Mutating a nanobody against TssJ

Our target is TssJ, a type VI secretion system lipoprotein from Acetobacteraceae.

Here is its sequence: MRRRSLPALAASLAGPVLAPPSCASRPMPTRLALRVSASDDVNPDGAGMPKPIRVRILQLAGIAALSRASFFALDADPAKVLGTDLLASEDVLLGPGQAVTLEQEAKPGTLYLGVVGAFFAIESARWQAWAPVRPGARNAYVARLGTAAAAITKGET

And here is the starting nanobody, numbered sequentially along the chain: QVQLVESGGGLVQAGGSLRLSCAASGFTSSNSWMAWYRQAPGKEREWVAAIFGSGSRTRYADSVKGRFTISRDNAKNTVYLQMNSLKPEDTAVYYCNVWERASRTSFEEYWGQGTQVTVSA

Structure prediction before any mutation:
């Protein structure tokens, strides 16, 4: 009774692992190229004075959690609010009229790029925006932080 | 270490002019946000004017627009505020303010000690 079943031999099944898929089917890295800029009039306080704004850049597997989020809960603990949708997060600070360029490889599974601005007038601000990410390709974006709105569009040209 | 020194304040009659200067030392970035603020006794500090982009872009509070002009001399790391047609409500301590990027996630903000401007009726 050789029973066995042995599957162990299954072990030998390791052989199938040598299959061709190791080459031609390997996915290309996903690249992100993002320019983030703030207007001269960005983020005014109650006196109308433009102020620096904290911008959070989110690599996301989905947007459902972001779309339902309250700003304050998200700002305090993005991992708790976004759960498994959140793959990476980074912050930048922009003063009025300043910009930064971010270039990096996306985390595996990234399908969306989110932009969140911490506006003083948060209750009336359009504080979040997002754009899709094409896996395996170079993705270029421009994100703009205006007076009380965040926006992101594709293209660098 | 960045230091800011304001000068040019004083007493002037309404309708007069003053020119404030703010000399910055220890500061090497020409791509910074430089500004003037003011604070009258018993009031909150308010923004007056700002300049950046090597001096090509300026912004003004509505209360001073058309009367005040901000400028900078990048070679001297100095910002100026030309104040014309002064009014008693312009009476305040005037502060120089500079923001300099330290990293992708931080600015350093610097303030001067202030210079008194008093406009008599």
């Amino acid at each position: 009774m050789r029973r066995r079943s042995l599957p162990a031999l299954a072990a030998s099944l390791a052989g199938p692992v040598l299959a061709p898929p190791s080459c031609a089917s390997r996915p290309m890295p996903t690249r992100l190229a993002l320019r983030v800029s703030a207007s001269d009039d960005v983020n005014p306080d109650g006196a109308g004075m433009p102020k620096p704004i904290r911008v959070r850049i989110l690599q996301l597997a989905g947007i459902a959690a972001l779309s339902r989020a309250s700003f304050f809960a998200l700002d305090a603990d993005p991992a708790k609010v976004l759960g498994t949708d959140l793959l990476a997060s980074e912050d930048v600070l922009l003063g009025p009229g300043q910009a930064v360029t971010l270039e990096q490889e996306a985390k595996p599974g990234t399908l969306y790029l989110g932009v969140v601005g911490a506006f003083f007038a948060i209750e009336s601000a359009r504080w979040q925006a997002w754009a899709p990410v094409r896996p395996g390709a170079r993705n270029a974006y421009v994100a703009r932080l205006g007076t009380a709105a965040a926006a992101i569009t594709k293209g660098e040209t | 270490q960045v230091q800011l020194v304001e000068s040019g304040g004083g007493l002037v009659q309404a309708g007069g002019s003053l020119r404030l200067s703010c000399a910055a030392s220890g500061f090497t970035s020409s791509n910074s946000w430089m500004a003037w603020y003011r604070q009258a006794p018993g009031k909150e500090r308010e923004w007056v004017a700002a300049i950046f982009g090597s001096g090509s872009r300026t912004r003004y509070a509505d209360s001073v627009k058309g009367r005040f002009t901000i400028s900078r001399d990048n070679a001297k790391n100095t910002v100026y505020l030309q104040m014309n047609s002064l009014k008693p409500e312009d009476t305040a301590v005037y502060y120089c303010n500079v923001w300099e990027r330290a990293s992708r996630t931080s600015f350093e903000e610097y303030w001067g000690q202030g210079t008194q401007v008093t406009v008599s009726a």

Every structure and outcome we discuss is a model's prediction about the interface, and none is a laboratory measurement.

We begin with F107→Y in the binder's CDR3, a mutation predicted to be beneficial. The phenylalanine rests against target P52 and G95. The tyrosine keeps P52 and meets L93 in place of G95, while binder Y37, in the framework, picks up a hydrogen bond to target K51. Adding a hydroxyl preserves the aromatic ring and may let it settle better on this surface. This mutant becomes the reference, the best design so far, which we build on and compare against.

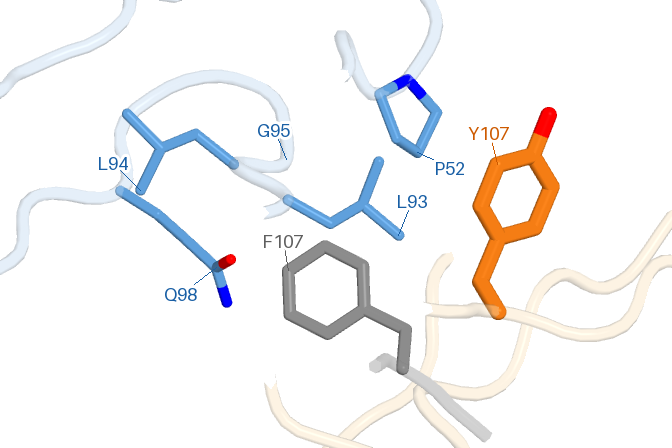
F107→Y is shown with the old side chain in gray, the new one in orange, and target P52, L93, L94, G95 and Q98 in blue. In every panel, a dashed line is a polar contact in that particular model; only those that persist from model to model count as bonds in the text.

Nearby in CDR3, T105→L is predicted to be neutral. Threonine touches target D91, and the longer leucine reaches V92 as well. Elsewhere, binder R57 gains contact with target D40, but binder W33 leaves target Q98, and Y37 loses its hydrogen bonds to target D45 and K51. The gains and losses may simply cancel, and we keep the threonine.

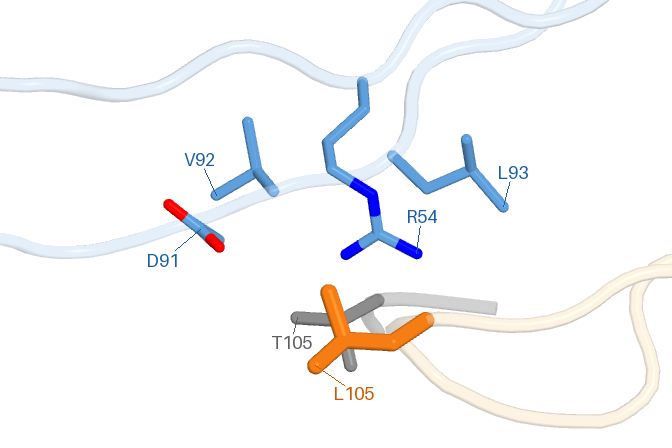
T105→L appears beside target R54, D91, V92 and L93.

Over in CDR2, S54→D is expected to leave affinity about where it was. Neither serine nor aspartate makes a lasting contact with the target, so the added negative charge has no obvious partner. The reference stays as it is.

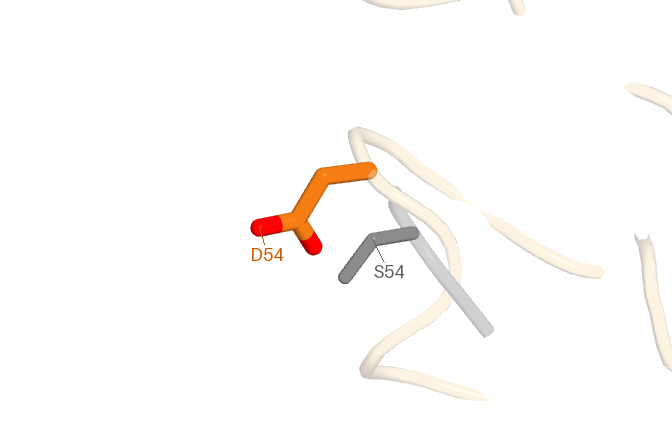
S54→D is shown with no target residue close enough to draw.

The next mutant combines S29→F in CDR1 with W99→F in CDR3, and the pair is computed to be favorable. Position 29 has no steady contact with the target before or after. At 99, tryptophan lies against target K51 and P52, and the smaller phenylalanine holds both while adding M49. Binder R59 also forms a salt bridge with target D40, although the bond from binder Y37 to target K51 goes. It is tempting to credit position 99, but neither mutation is tested alone. We carry both forward.

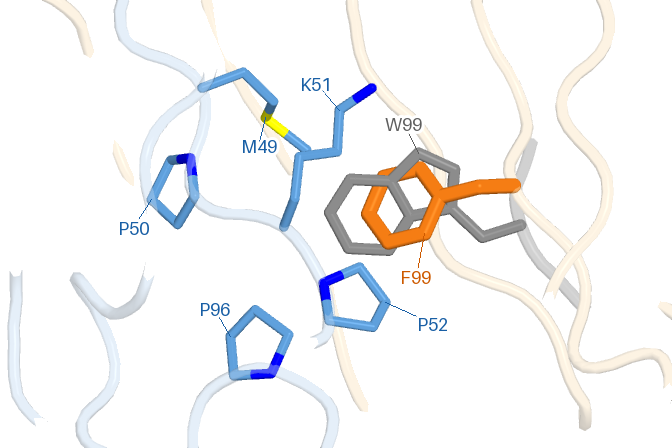
W99→F sits among target M49, P50, K51, P52 and P96.

Now take F52→S in CDR2. This mutant is expected to be a much weaker binder. The phenylalanine covers target M49, P50 and P96, a nonpolar patch spanning two loops, and serine holds on to none of it. Other contacts shift, with binder F99 reaching target P96 and binder W33 trading target P52 and G95 for D40. A small polar side chain apparently cannot fill in for the ring, so F52 stays.

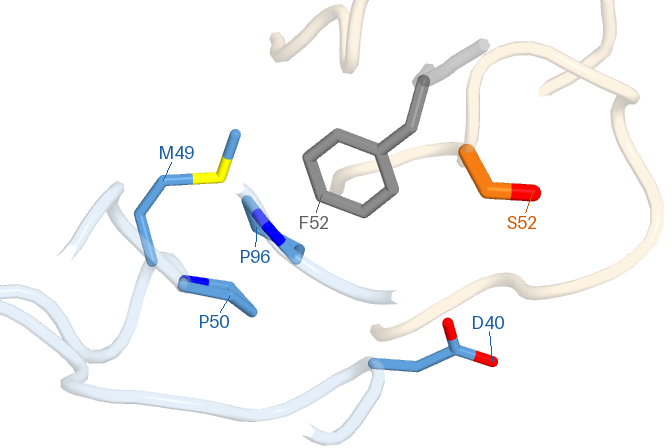
F52→S is seen with target D40, M49, P50 and P96.

Together, A35→L in CDR1 and T105→I in CDR3 are predicted to be strongly deleterious. Alanine 35 touches target M49, whereas leucine, despite its size, finds no stable contact. Isoleucine 105 meets target D91 just as threonine does. Binder Y37 also loses its hold on target D45 and A47. Leucine may crowd the space around M49, but we cannot separate its effect from that of the isoleucine, and neither mutation is kept.

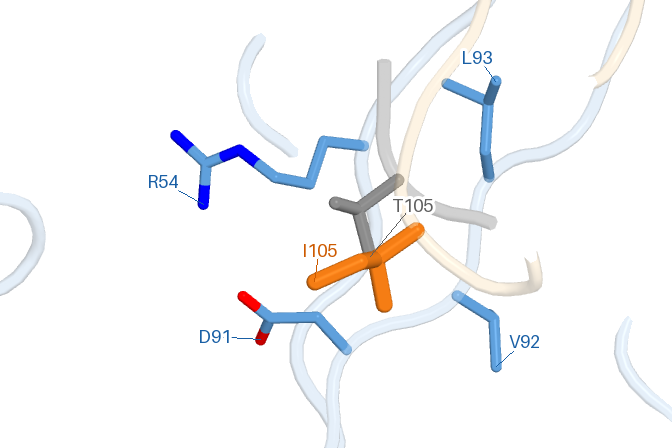
T105→I is drawn next to target R54, D91, V92 and L93.

Back in CDR3, R104→N is expected to reduce affinity. Arginine makes a salt bridge with target E90 and a hydrogen bond to the backbone of D91, while its own backbone pairs with that of L93. Asparagine retains only the backbone pairing, and binder F52 and F99 both slip off target M49. The length and positive charge of arginine seem to suit this acidic end of the target strand, and we leave it in place.

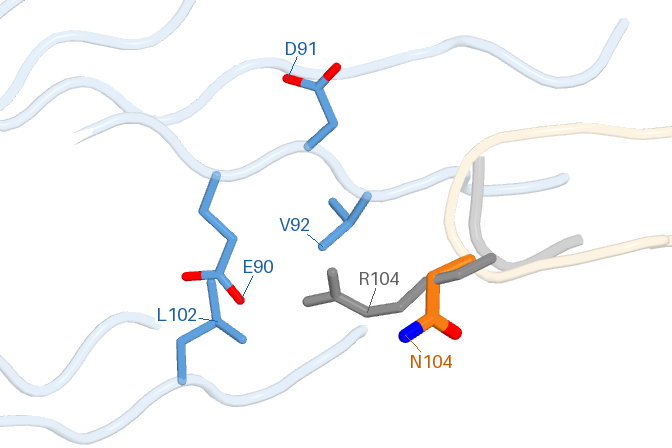
R104→N appears with target E90, D91, V92 and L102.

One residue earlier, S103→A is computed to be unfavorable. Serine only grazes target L93, and alanine has no persistent contact. The other change is a gain, the return of the hydrogen bond from binder Y37 to target K51, so the contacts do not explain this result. The reference keeps its serine.

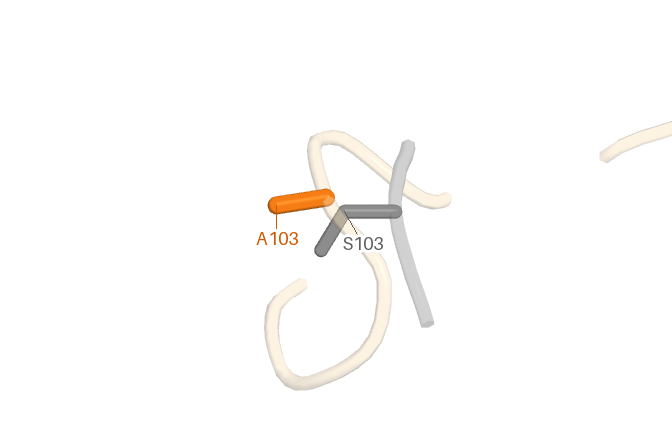
S103→A is shown without target residues, as none lies near enough.

Pairing R59→H in CDR2 with T105→F in CDR3 is computed to be highly unfavorable. In the reference, R59 forms a salt bridge with target D40 and T105 touches target D91. The mutant cannot be placed on the target with any confidence, so we have no new contacts to read. Loss of the charge, the bulk of the new ring at 105, or both could be responsible. We take neither forward.

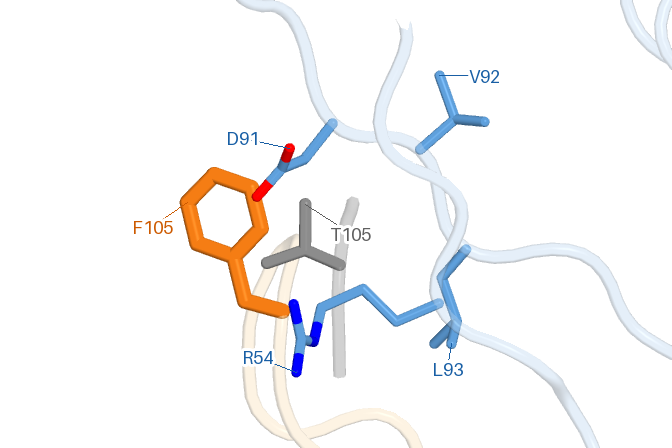
T105→F is pictured with target R54, D91, V92 and L93.

What about R101→L in CDR3? It is expected to enhance affinity. Arginine lies along target L93 and hydrogen bonds to its backbone and to Q98. Leucine gives up those bonds and nestles against target P52 and L93, the same residues that binder Y107 touches. Around it, binder W33 gains a hydrogen bond to the backbone of target P96, Y37 regains target K51, and binder F52 exchanges target M49 and P50 for D40. A plausible reading is that this nonpolar patch prefers a compact hydrocarbon side chain to a long charged one. This mutant is our new reference.

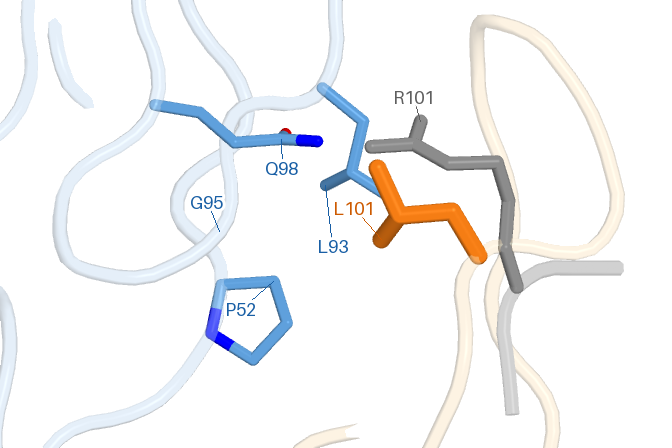
R101→L lies beside target P52, L93, G95 and Q98.

On this background we see S54→D again, and the prediction is neutral. As before, neither side chain engages the target in any steady way, which suggests that the recent changes have not drawn this part of CDR2 into the interface. Serine remains.

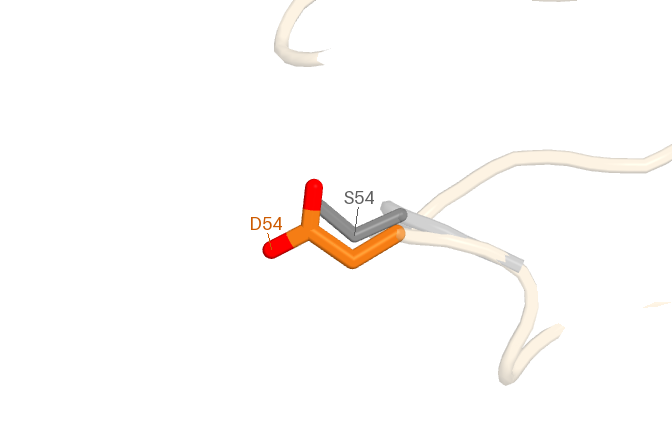
S54→D appears on the updated binder, with no target residue within drawing range.

Also in CDR2, A50→I gives what is expected to be a stronger binder. Alanine already touches target M49, and isoleucine meets the same residue with more nonpolar surface, probably fitting more snugly against the flexible methionine. Elsewhere, binder R59 reaches target D41 and binder N97 forms a hydrogen bond with target K51. The isoleucine joins the reference.

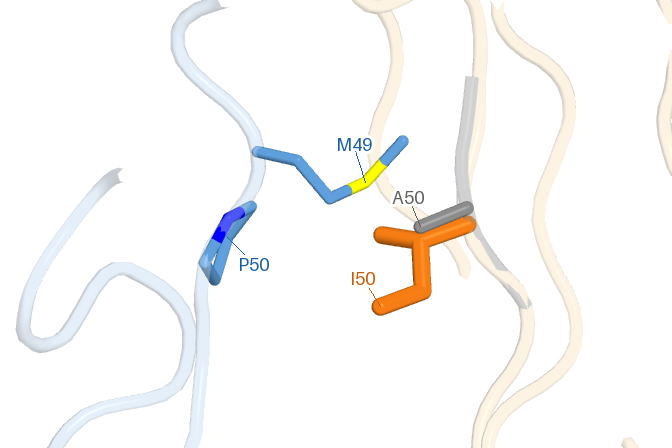
A50→I is shown against target M49 and P50.

Returning to CDR3, F99→D is predicted to be severely deleterious. In the current reference, the ring lies against target K51, P52 and P96. Aspartate replaces that packing with a salt bridge to K51. Meanwhile binder A35 loses target M49, and the hydrogen bonds from W33 to target P96 and from Y37 to target D45 disappear. A charge pair looks attractive on paper, but it seems a poor exchange for a ring that spans two target loops. We keep F99.

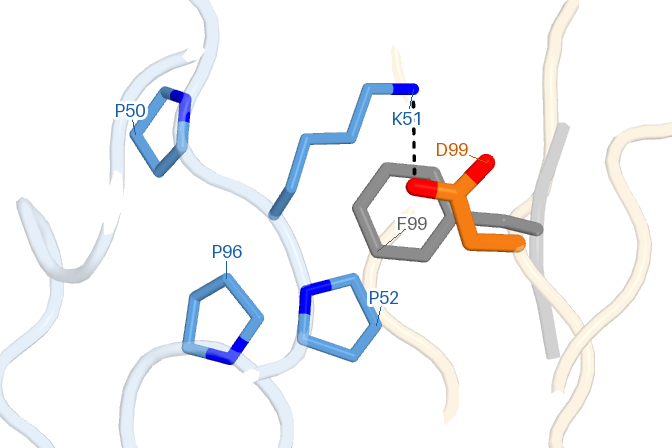
F99→D is surrounded by target P50, K51, P52 and P96.

With F52→W in CDR2, the computed outcome is essentially unchanged. Phenylalanine now contacts target D40 and P96. Tryptophan keeps D40 and makes a hydrogen bond to the backbone of P96, while binder R57 loses its packing against D40. Taken with the serine result, this suggests that the position needs a large side chain and can accept either ring. The reference retains phenylalanine.

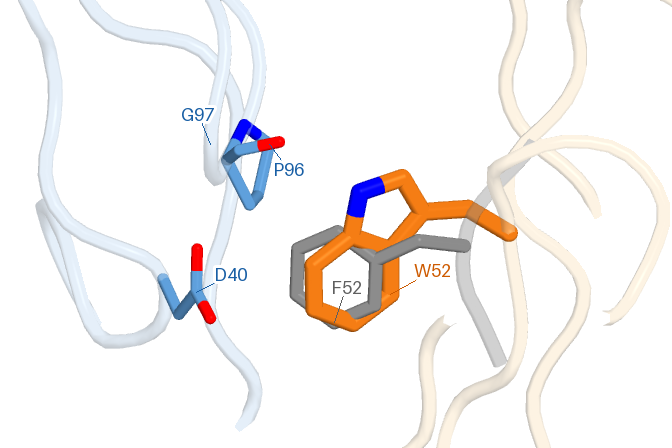
F52→W is drawn with target D40, P96 and G97.

Next comes Y107→H in CDR3, which is expected to reduce affinity sharply. Histidine touches target P52 and L93 just as tyrosine does, so the local contacts do not account for the drop. The losses lie elsewhere, where binder W33, R57 and R59 give up packing against target Q98, D40 and D41, respectively. Perhaps the smaller, more polar ring covers the patch less well than a six-membered one. Tyrosine stays.

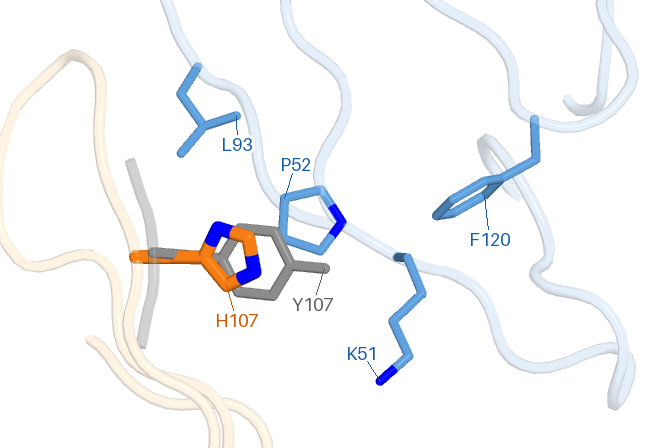
Y107→H sits near target K51, P52, L93 and F120.

The CDR3 mutation F99→P is computed to be very unfavorable. The contacts with target K51, P52 and P96 vanish, and proline makes no stable ones of its own. Binder Y37 also lets go of target D45 and A47. Proline is nonpolar, but it lacks the reach of phenylalanine, and its constrained backbone may distort the loop as well. The reference is unchanged.

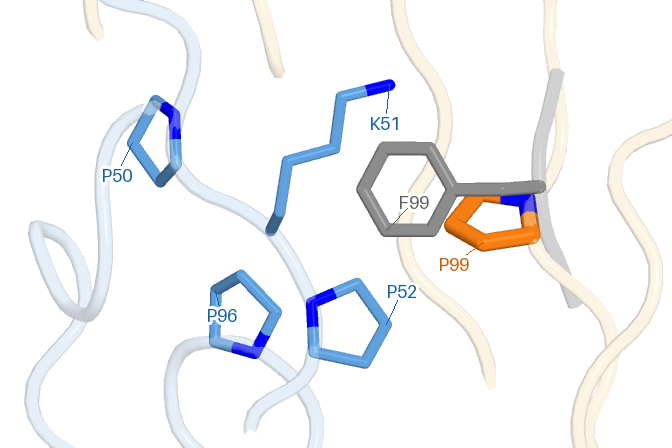
F99→P is shown facing target P50, K51, P52 and P96.

At the same position, F99→S yields a mutant expected to be a far weaker binder. Serine keeps none of the ring's contacts, and binder W33, A35 and Y37 suffer the same losses as with aspartate. Since serine brings neither a charge nor proline's rigidity, the simplest explanation for all three results is the missing aromatic packing. Phenylalanine is retained.

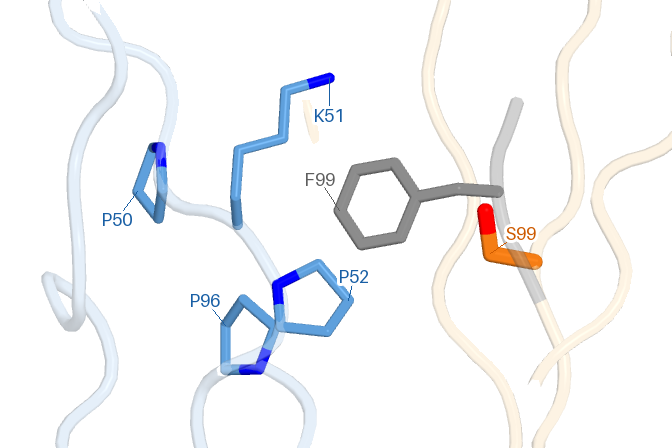
F99→S appears alongside target P50, K51, P52 and P96.

The best design overall therefore carries S29→F, A50→I, W99→F, R101→L and F107→Y. It is expected to be a much stronger binder than the starting nanobody, and its interface is predicted with confidence.

Here is its sequence: QVQLVESGGGLVQAGGSLRLSCAASGFTFSNSWMAWYRQAPGKEREWVAIIFGSGSRTRYADSVKGRFTISRDNAKNTVYLQMNSLKPEDTAVYYCNVFELASRTSYEEYWGQGTQVTVSA

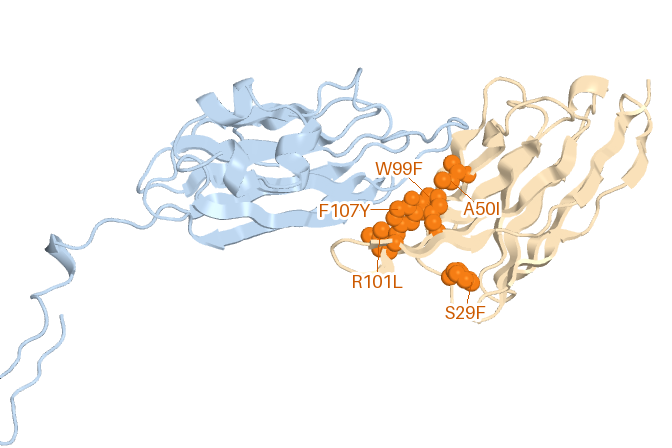
The whole final complex shows the target in pale blue and the binder in pale orange, with side chains that differ from the start as orange spheres.

So what does TssJ want from a binder? The predictions favor a nonpolar center that covers target M49, P52, L93 and P96. On the binder, that means phenylalanine at 99, leucine at 101, tyrosine at 107 and a large aromatic at 52, with W33 lying over target P96. Target M49 is enclosed by binder A35, Y37, W47 and I50. Extra bulk is favored at 50, while alanine is the safer choice at 35, although leucine there is only tested in a pair.

Around that center, the predictions favor polar partners for the target's charges. Binder R104 meets target E90 and pairs with the backbone of that strand, binder R57 and R59 meet target D40 and D41, and binder Y37, N97 and E109 surround target K51. Serine is preferred to alanine at binder position 103 for reasons the contacts do not reveal, and little is gained from aspartate at 54 or leucine at 105. The predictions argue against giving up the arginine at 104 and, above all, against replacing the binder's aromatic residues at 52, 99 and 107 with small or more polar ones, even when the exchange offers a new salt bridge.